The target is the bacterial transcriptional regulator MraZ: MRFRGIDKLSVDAKGRLAVPKAHRDRLAEHGISELVITVDQSGCLLVYPEPVWDEVEQKLASLPNSAQRVRRMVRLTLGYATGVEIDGSGRVLLSNELRDYAGIEKKAVLIGQGKKFEIWNEEAWAAETARWKEDFNDMDSGDVPDVLQDLSI

The starting design is a 91-residue helical minibinder: MSKSERIYNFLVSLFNNVIEADDLDEAMDAVENFLKNIPKFIKVDPEDAKDLAEFVAAALKFYYKKAKTEDQKRRADELLRKLEEIIKKLQ

Binder helices 1 and 3 lie against a largely hydrophobic patch formed by the target's L60, L63, P64, V70 and M73, with hydrogen bonds and salt bridges around it. All structures and changes in binding described here are computed, not measured.

## Trial 1

Problem: Binder Y8 rests on the target's Q41 and R69, while F62 and Y63 meet its K59. After Y8W, F62I and Y63Q, is predicted binding up, down or flat?

Solution: Flat, so the starting design stays. W8 hydrogen-bonds to target Q41 and packs on R69 and V70. I62 still meets target K59, but Q63 loses the hydrogen bond there. Gains and losses may cancel.

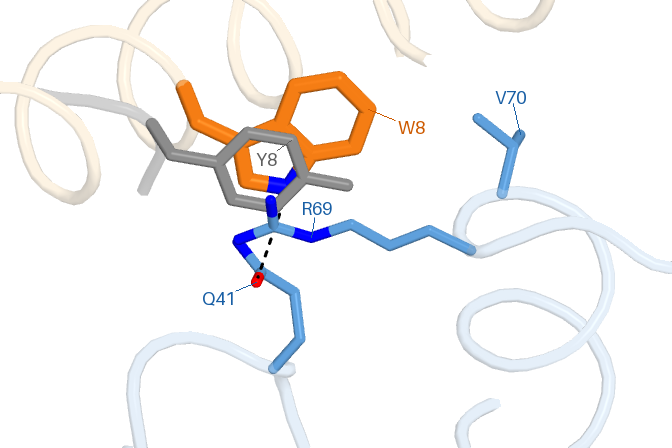
Y8W near target Q41, R69 and V70, with the old side chain gray, the new one orange and target residues blue. The close-ups each come from a single predicted structure, whose polar contacts are dashed; a bond that most other predictions lack is treated as absent in the text.

## Trial 2

Problem: Binder I19 packs on target V56, K59 and L60; E20 pairs with target Y48 and K116, and E26 with K115. True or false: I19Y, E20Q and E26D are predicted to favor binding.

Solution: False; they are predicted to disfavor it strongly, and no reliable pose emerges. Tyrosine may be too bulky at 19, and glutamine cannot form a salt bridge, but these effects cannot be separated.

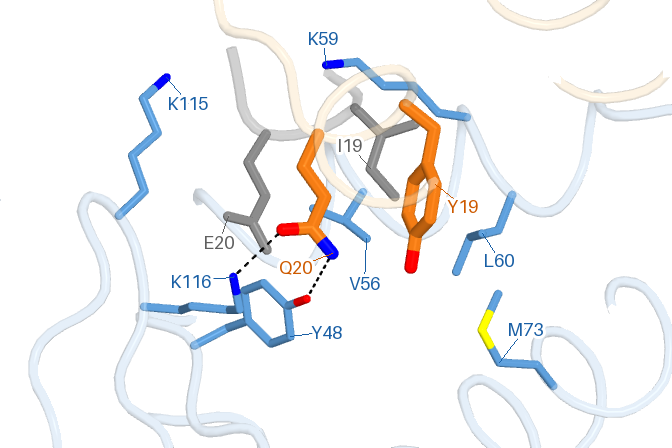
I19Y and E20Q near target Y48, V56, K59, L60 and K116.

## Trial 3

Problem: Binder E5 grazes target R69, L52 packs on V70, and F62 on K59. Is weaker binding predicted with E5N, L52S and F62Y?

Solution: Yes, much weaker binding is predicted. Y62 still meets target K59, but N5 and S52 make no lasting contact, and binder F15 and F55 lose some packing. Small, polar serine probably leaves target V70 poorly covered.

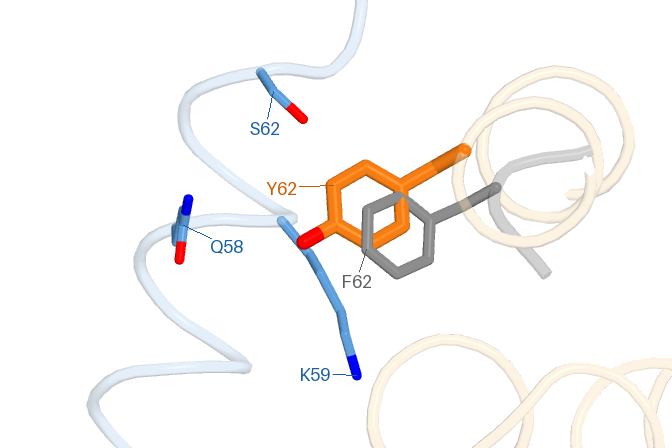
F62Y near target Q58, K59 and S62.

## Trial 4

Problem: Binder F15 sits on target L60, L63 and M73, K40 brushes M139, and D51 lies against V70. A colleague expects F15D, K40Q and D51A to weaken predicted binding. Is that so?

Solution: Yes, the predicted loss is large, with no dependable pose. The likeliest cause is aspartate at 15, since burying a charge among hydrophobic side chains is costly.

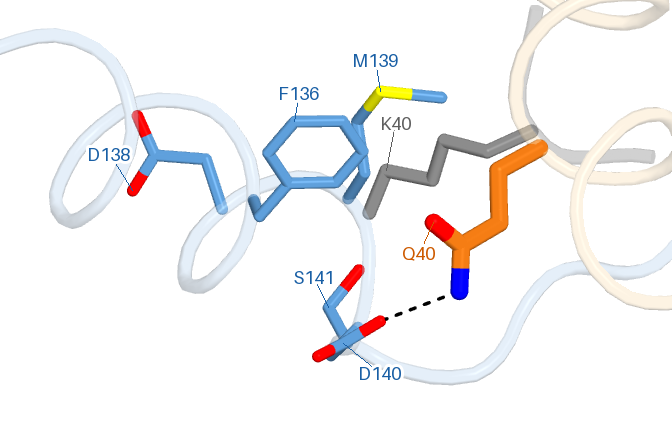
K40Q near target F136, D138 and M139.

## Trial 5

Problem: Binder N9 hydrogen-bonds to target Q41, I19 lies on V56, K59 and L60, and L35 has no stable contact. If the design acquires N9H, I19F and L35F, which way would predicted binding move?

Solution: Sharply downward, most likely, and the binder cannot be placed with confidence. Both aromatic replacements for I19 have now accompanied this result, hinting at limited room, though neither came alone.

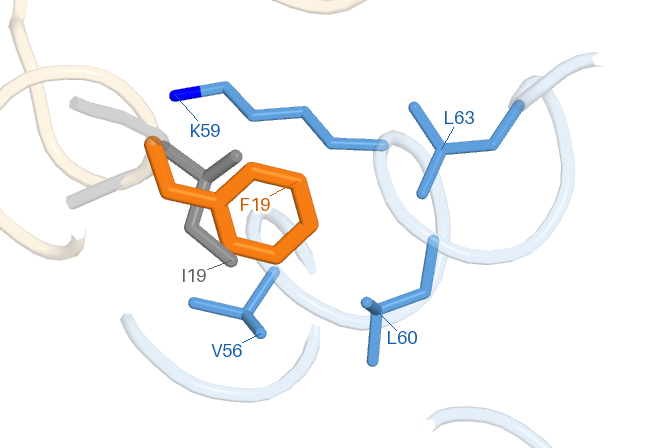
I19F near target V56, K59, L60 and L63.

## Trial 6

Problem: Binder Y8 touches target Q41 and R69, K40 grazes M139, and F55 covers L63, P64, V70 and V74. After Y8F, K40Y and F55Y, is predicted binding up, down or flat?

Solution: Up, and all three edits enter the best design so far. F8 packs on target R69 and V70, and Y40 on M139. Y55 keeps the ring's contacts and adds hydrogen bonds to target S66 and the P64 backbone. Tyrosine plausibly suits a hydrophobic patch with a polar edge, though any of the edits could contribute.

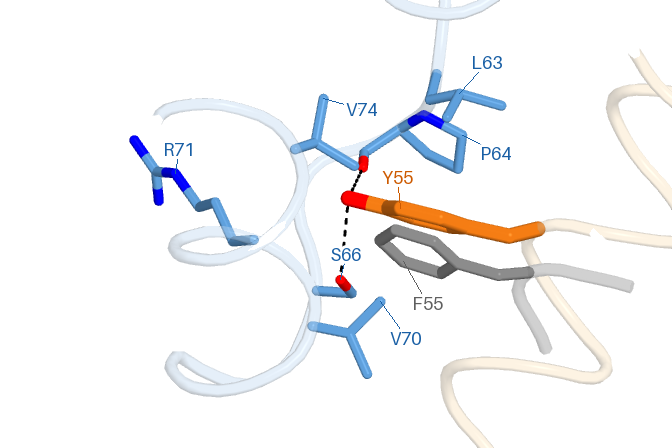
F55Y near target L63, P64, S66, V70 and V74.

## Trial 7

Problem: Binder R6 forms a salt bridge with target D135 beside R131, L52 packs on V70, and Y55 spans the patch around L63. True or false: R6D, L52V and Y55K are predicted to improve on the best design so far.

Solution: False; predicted binding falls steeply. D6 pairs with target R131 but sits near the acidic E128 and D135. V52 hardly reaches target V70, and K55 loses P64 and V74. Thinner hydrophobic packing is a likely cause.

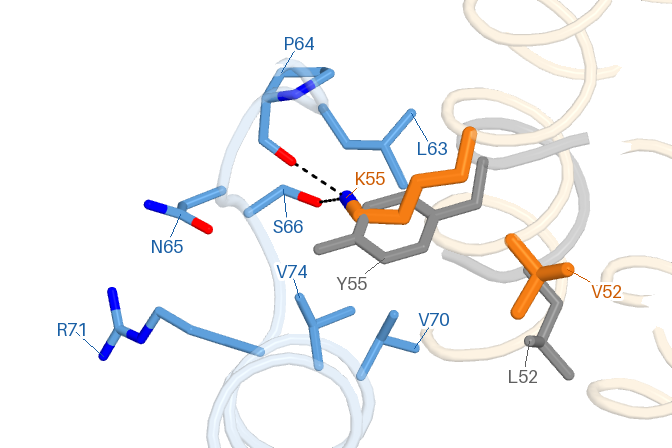
Y55K and L52V near target L63, P64, S66, V70 and V74.

## Trial 8

Problem: Binder E5 skims target R69, N37 makes no regular contact, and Y55 packs on L63, P64, S66, V70 and V74. Would E5S, N37R and Y55D be predicted to give weaker binding?

Solution: Yes, a large drop is predicted. S5 and R37 change little at the interface, while D55 retains only target L63. A short, charged side chain probably cannot replace the ring.

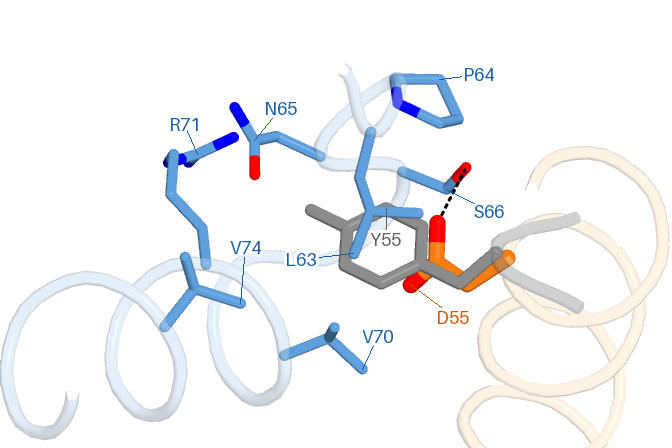
Y55D near target L63, P64, S66, V70 and V74.

## Trial 9

Problem: Binder F15 packs on target L60, D48 forms a salt bridge with R69, and D51 hydrogen-bonds to the A67 backbone. A colleague suspects that the variant with F15M, D48S and D51R is predicted to bind more poorly. Is it?

Solution: Yes, and by a wide margin. M15 meets target M73 instead of L60, S48 loses the salt bridge, and R51 loses the hydrogen bond. Removing two acids and adding a positive charge near target R69 may be unfavorable, as may losing the ring.

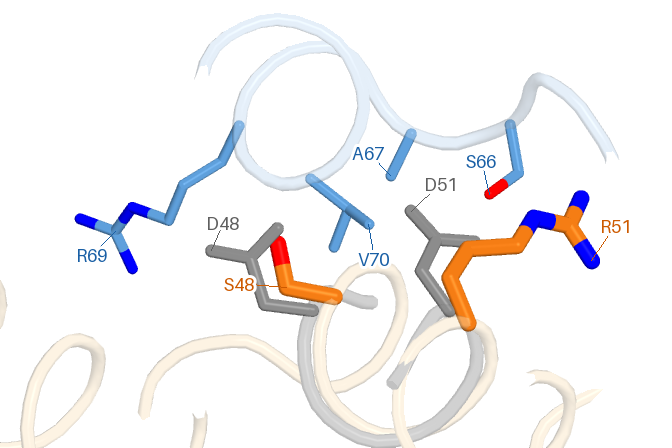
D51R and D48S near target S66, A67, R69 and V70.

## Trial 10

Problem: Binder K3 pairs with target D138, N9 meets Q41 and S42, and Y63 hydrogen-bonds to K59. With K3H, N9Q and Y63W, which way would computed binding move?

Solution: Downward, most likely, and the pose shifts. H3 trades its salt bridge for packing on target V144. Q9 keeps its bond to target Q41 but leaves S42, and W63 touches K59 without a hydrogen bond. The lost polar links may have helped position the binder.

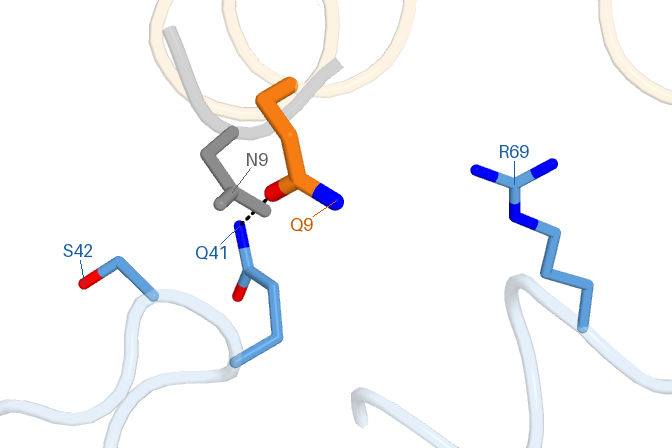
N9Q near target Q41, S42 and R69.

## Trial 11

Problem: Binder E5 lies at the fringe of target R69, N9 hydrogen-bonds to Q41, and D48 pairs with R69. After E5D, N9L and D48W, is predicted binding up, down or flat?

Solution: Far down. D5 loses touch with the target. L9 and W48 still pack against it, but the hydrogen bond and salt bridge disappear, and binder F8 loses target R69 and V70. Hydrophobic bulk seems a poor substitute for these polar partners.

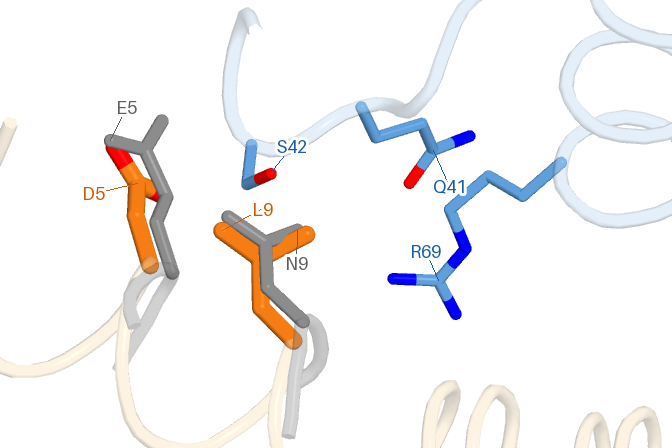
N9L and E5D near target Q41, S42 and R69.

## Trial 12

Problem: Binder M28 and E47 have no persistent target contacts, and F62 rests on target K59. True or false: M28S, E47Q and F62I are predicted to favor binding.

Solution: True, and all three are carried forward. S28 stays off the interface, Q47 brushes target A67, and I62 still meets K59. Binder F15 gains packing on target L63 and A58 on P64, while K3 and I19 lose some. These contacts do not clearly explain the gain, and F62I was also part of the flat trial 1.

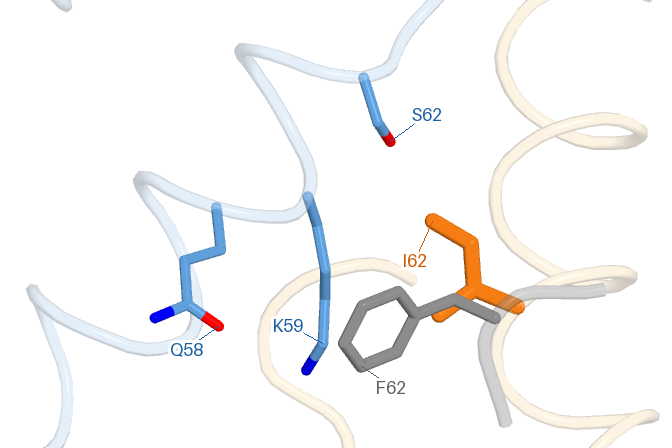
F62I near target Q58, K59 and S62.

## Trial 13

Problem: Binder N37 grazes target M139, E78 has no lasting contact, and K89 packs on L151. Is the variant with N37Y, E78K and K89L predicted to bind less well than the best design so far?

Solution: No, comparable binding is predicted, and the edits are not kept. Y37 packs on target M139, L89 moves to V147 and L148, and K78 stays clear. Extra hydrophobic contact near the target's C-terminus appears to add little here.

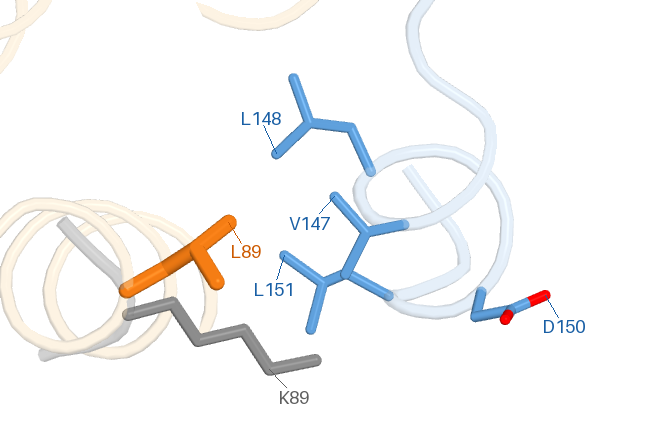
K89L near target V147, L148 and L151.

## Trial 14

Problem: Binder R6 pairs with target D135, D48 pairs with R69, and Y55 covers the patch from L63 to V74. A colleague thinks R6K, D48K and Y55M would weaken modelled binding. Do the predictions bear this out?

Solution: Yes, predicted binding is weaker, and the binder shifts. K6 preserves the salt bridge, but K48 brings a like charge to target R69, and M55 touches only L63 and V70. Repulsion and reduced packing probably both matter.

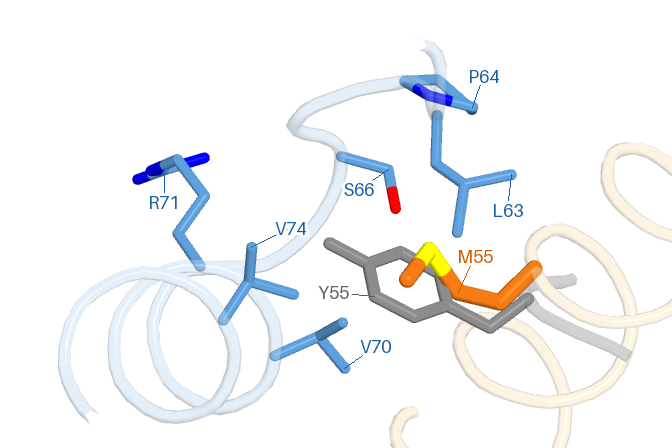
Y55M near target L63, P64, S66, V70 and V74.

## Trial 15

Problem: Binder R6 lies against target R131 and D135, F8 against R69, V70 and M73, and I42 against L148. With R6D, F8Y and I42V, which way would predicted binding move?

Solution: Probably nowhere, so the edits are not adopted. D6 switches its salt bridge to target R131, Y8 packs on Q41 and R69, and V42 on P145 and L148. With both charges nearby, position 6 seems to accept either sign, which points to L52V and Y55K as the likelier trouble in trial 7.

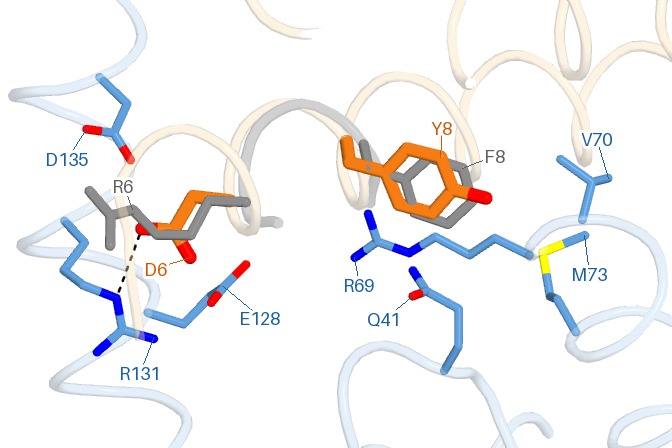
R6D and F8Y near target Q41, R69, V70, R131 and D135.

## What the target wants

The best design overall comes from trial 12, carries Y8F, M28S, K40Y, E47Q, F55Y and F62I, and is predicted to bind better than the start: MSKSERIFNFLVSLFNNVIEADDLDEASDAVENFLKNIPYFIKVDPQDAKDLAEYVAAALKIYYKKAKTEDQKRRADELLRKLEEIIKKLQ

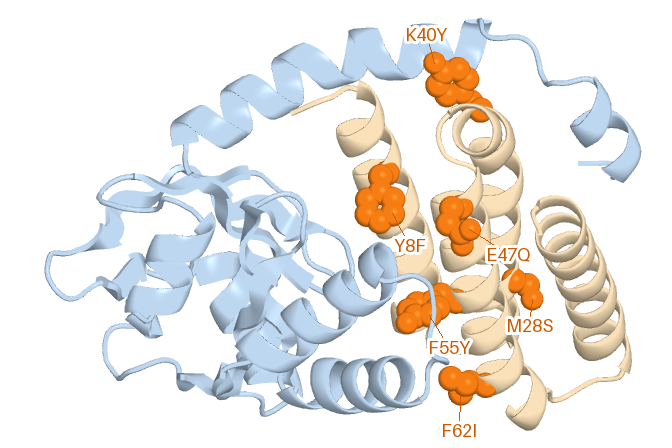
The final complex, with the target pale blue, the binder pale orange and side chains that differ from the start as orange spheres.

Since every edit came with others, advice on single positions is inference. The predictions favor a hydrophobic center: binder F15 on target L60 and L63, I19 on V56 and L60, L52 on V70, and an aromatic ring at 55, where tyrosine can also hydrogen-bond to the target's P64 backbone.

Around that center, they favor matched polar partners: binder N9 with target Q41, binder E20 with target Y48 and K116, and binder D48 with target R69. There appears to be more freedom at binder positions 6, 8 and 62.

The predictions argue against charges at binder positions 15 and 55, aromatic bulk at 19, a smaller side chain at 52, and removing or reversing the negative charge facing target R69.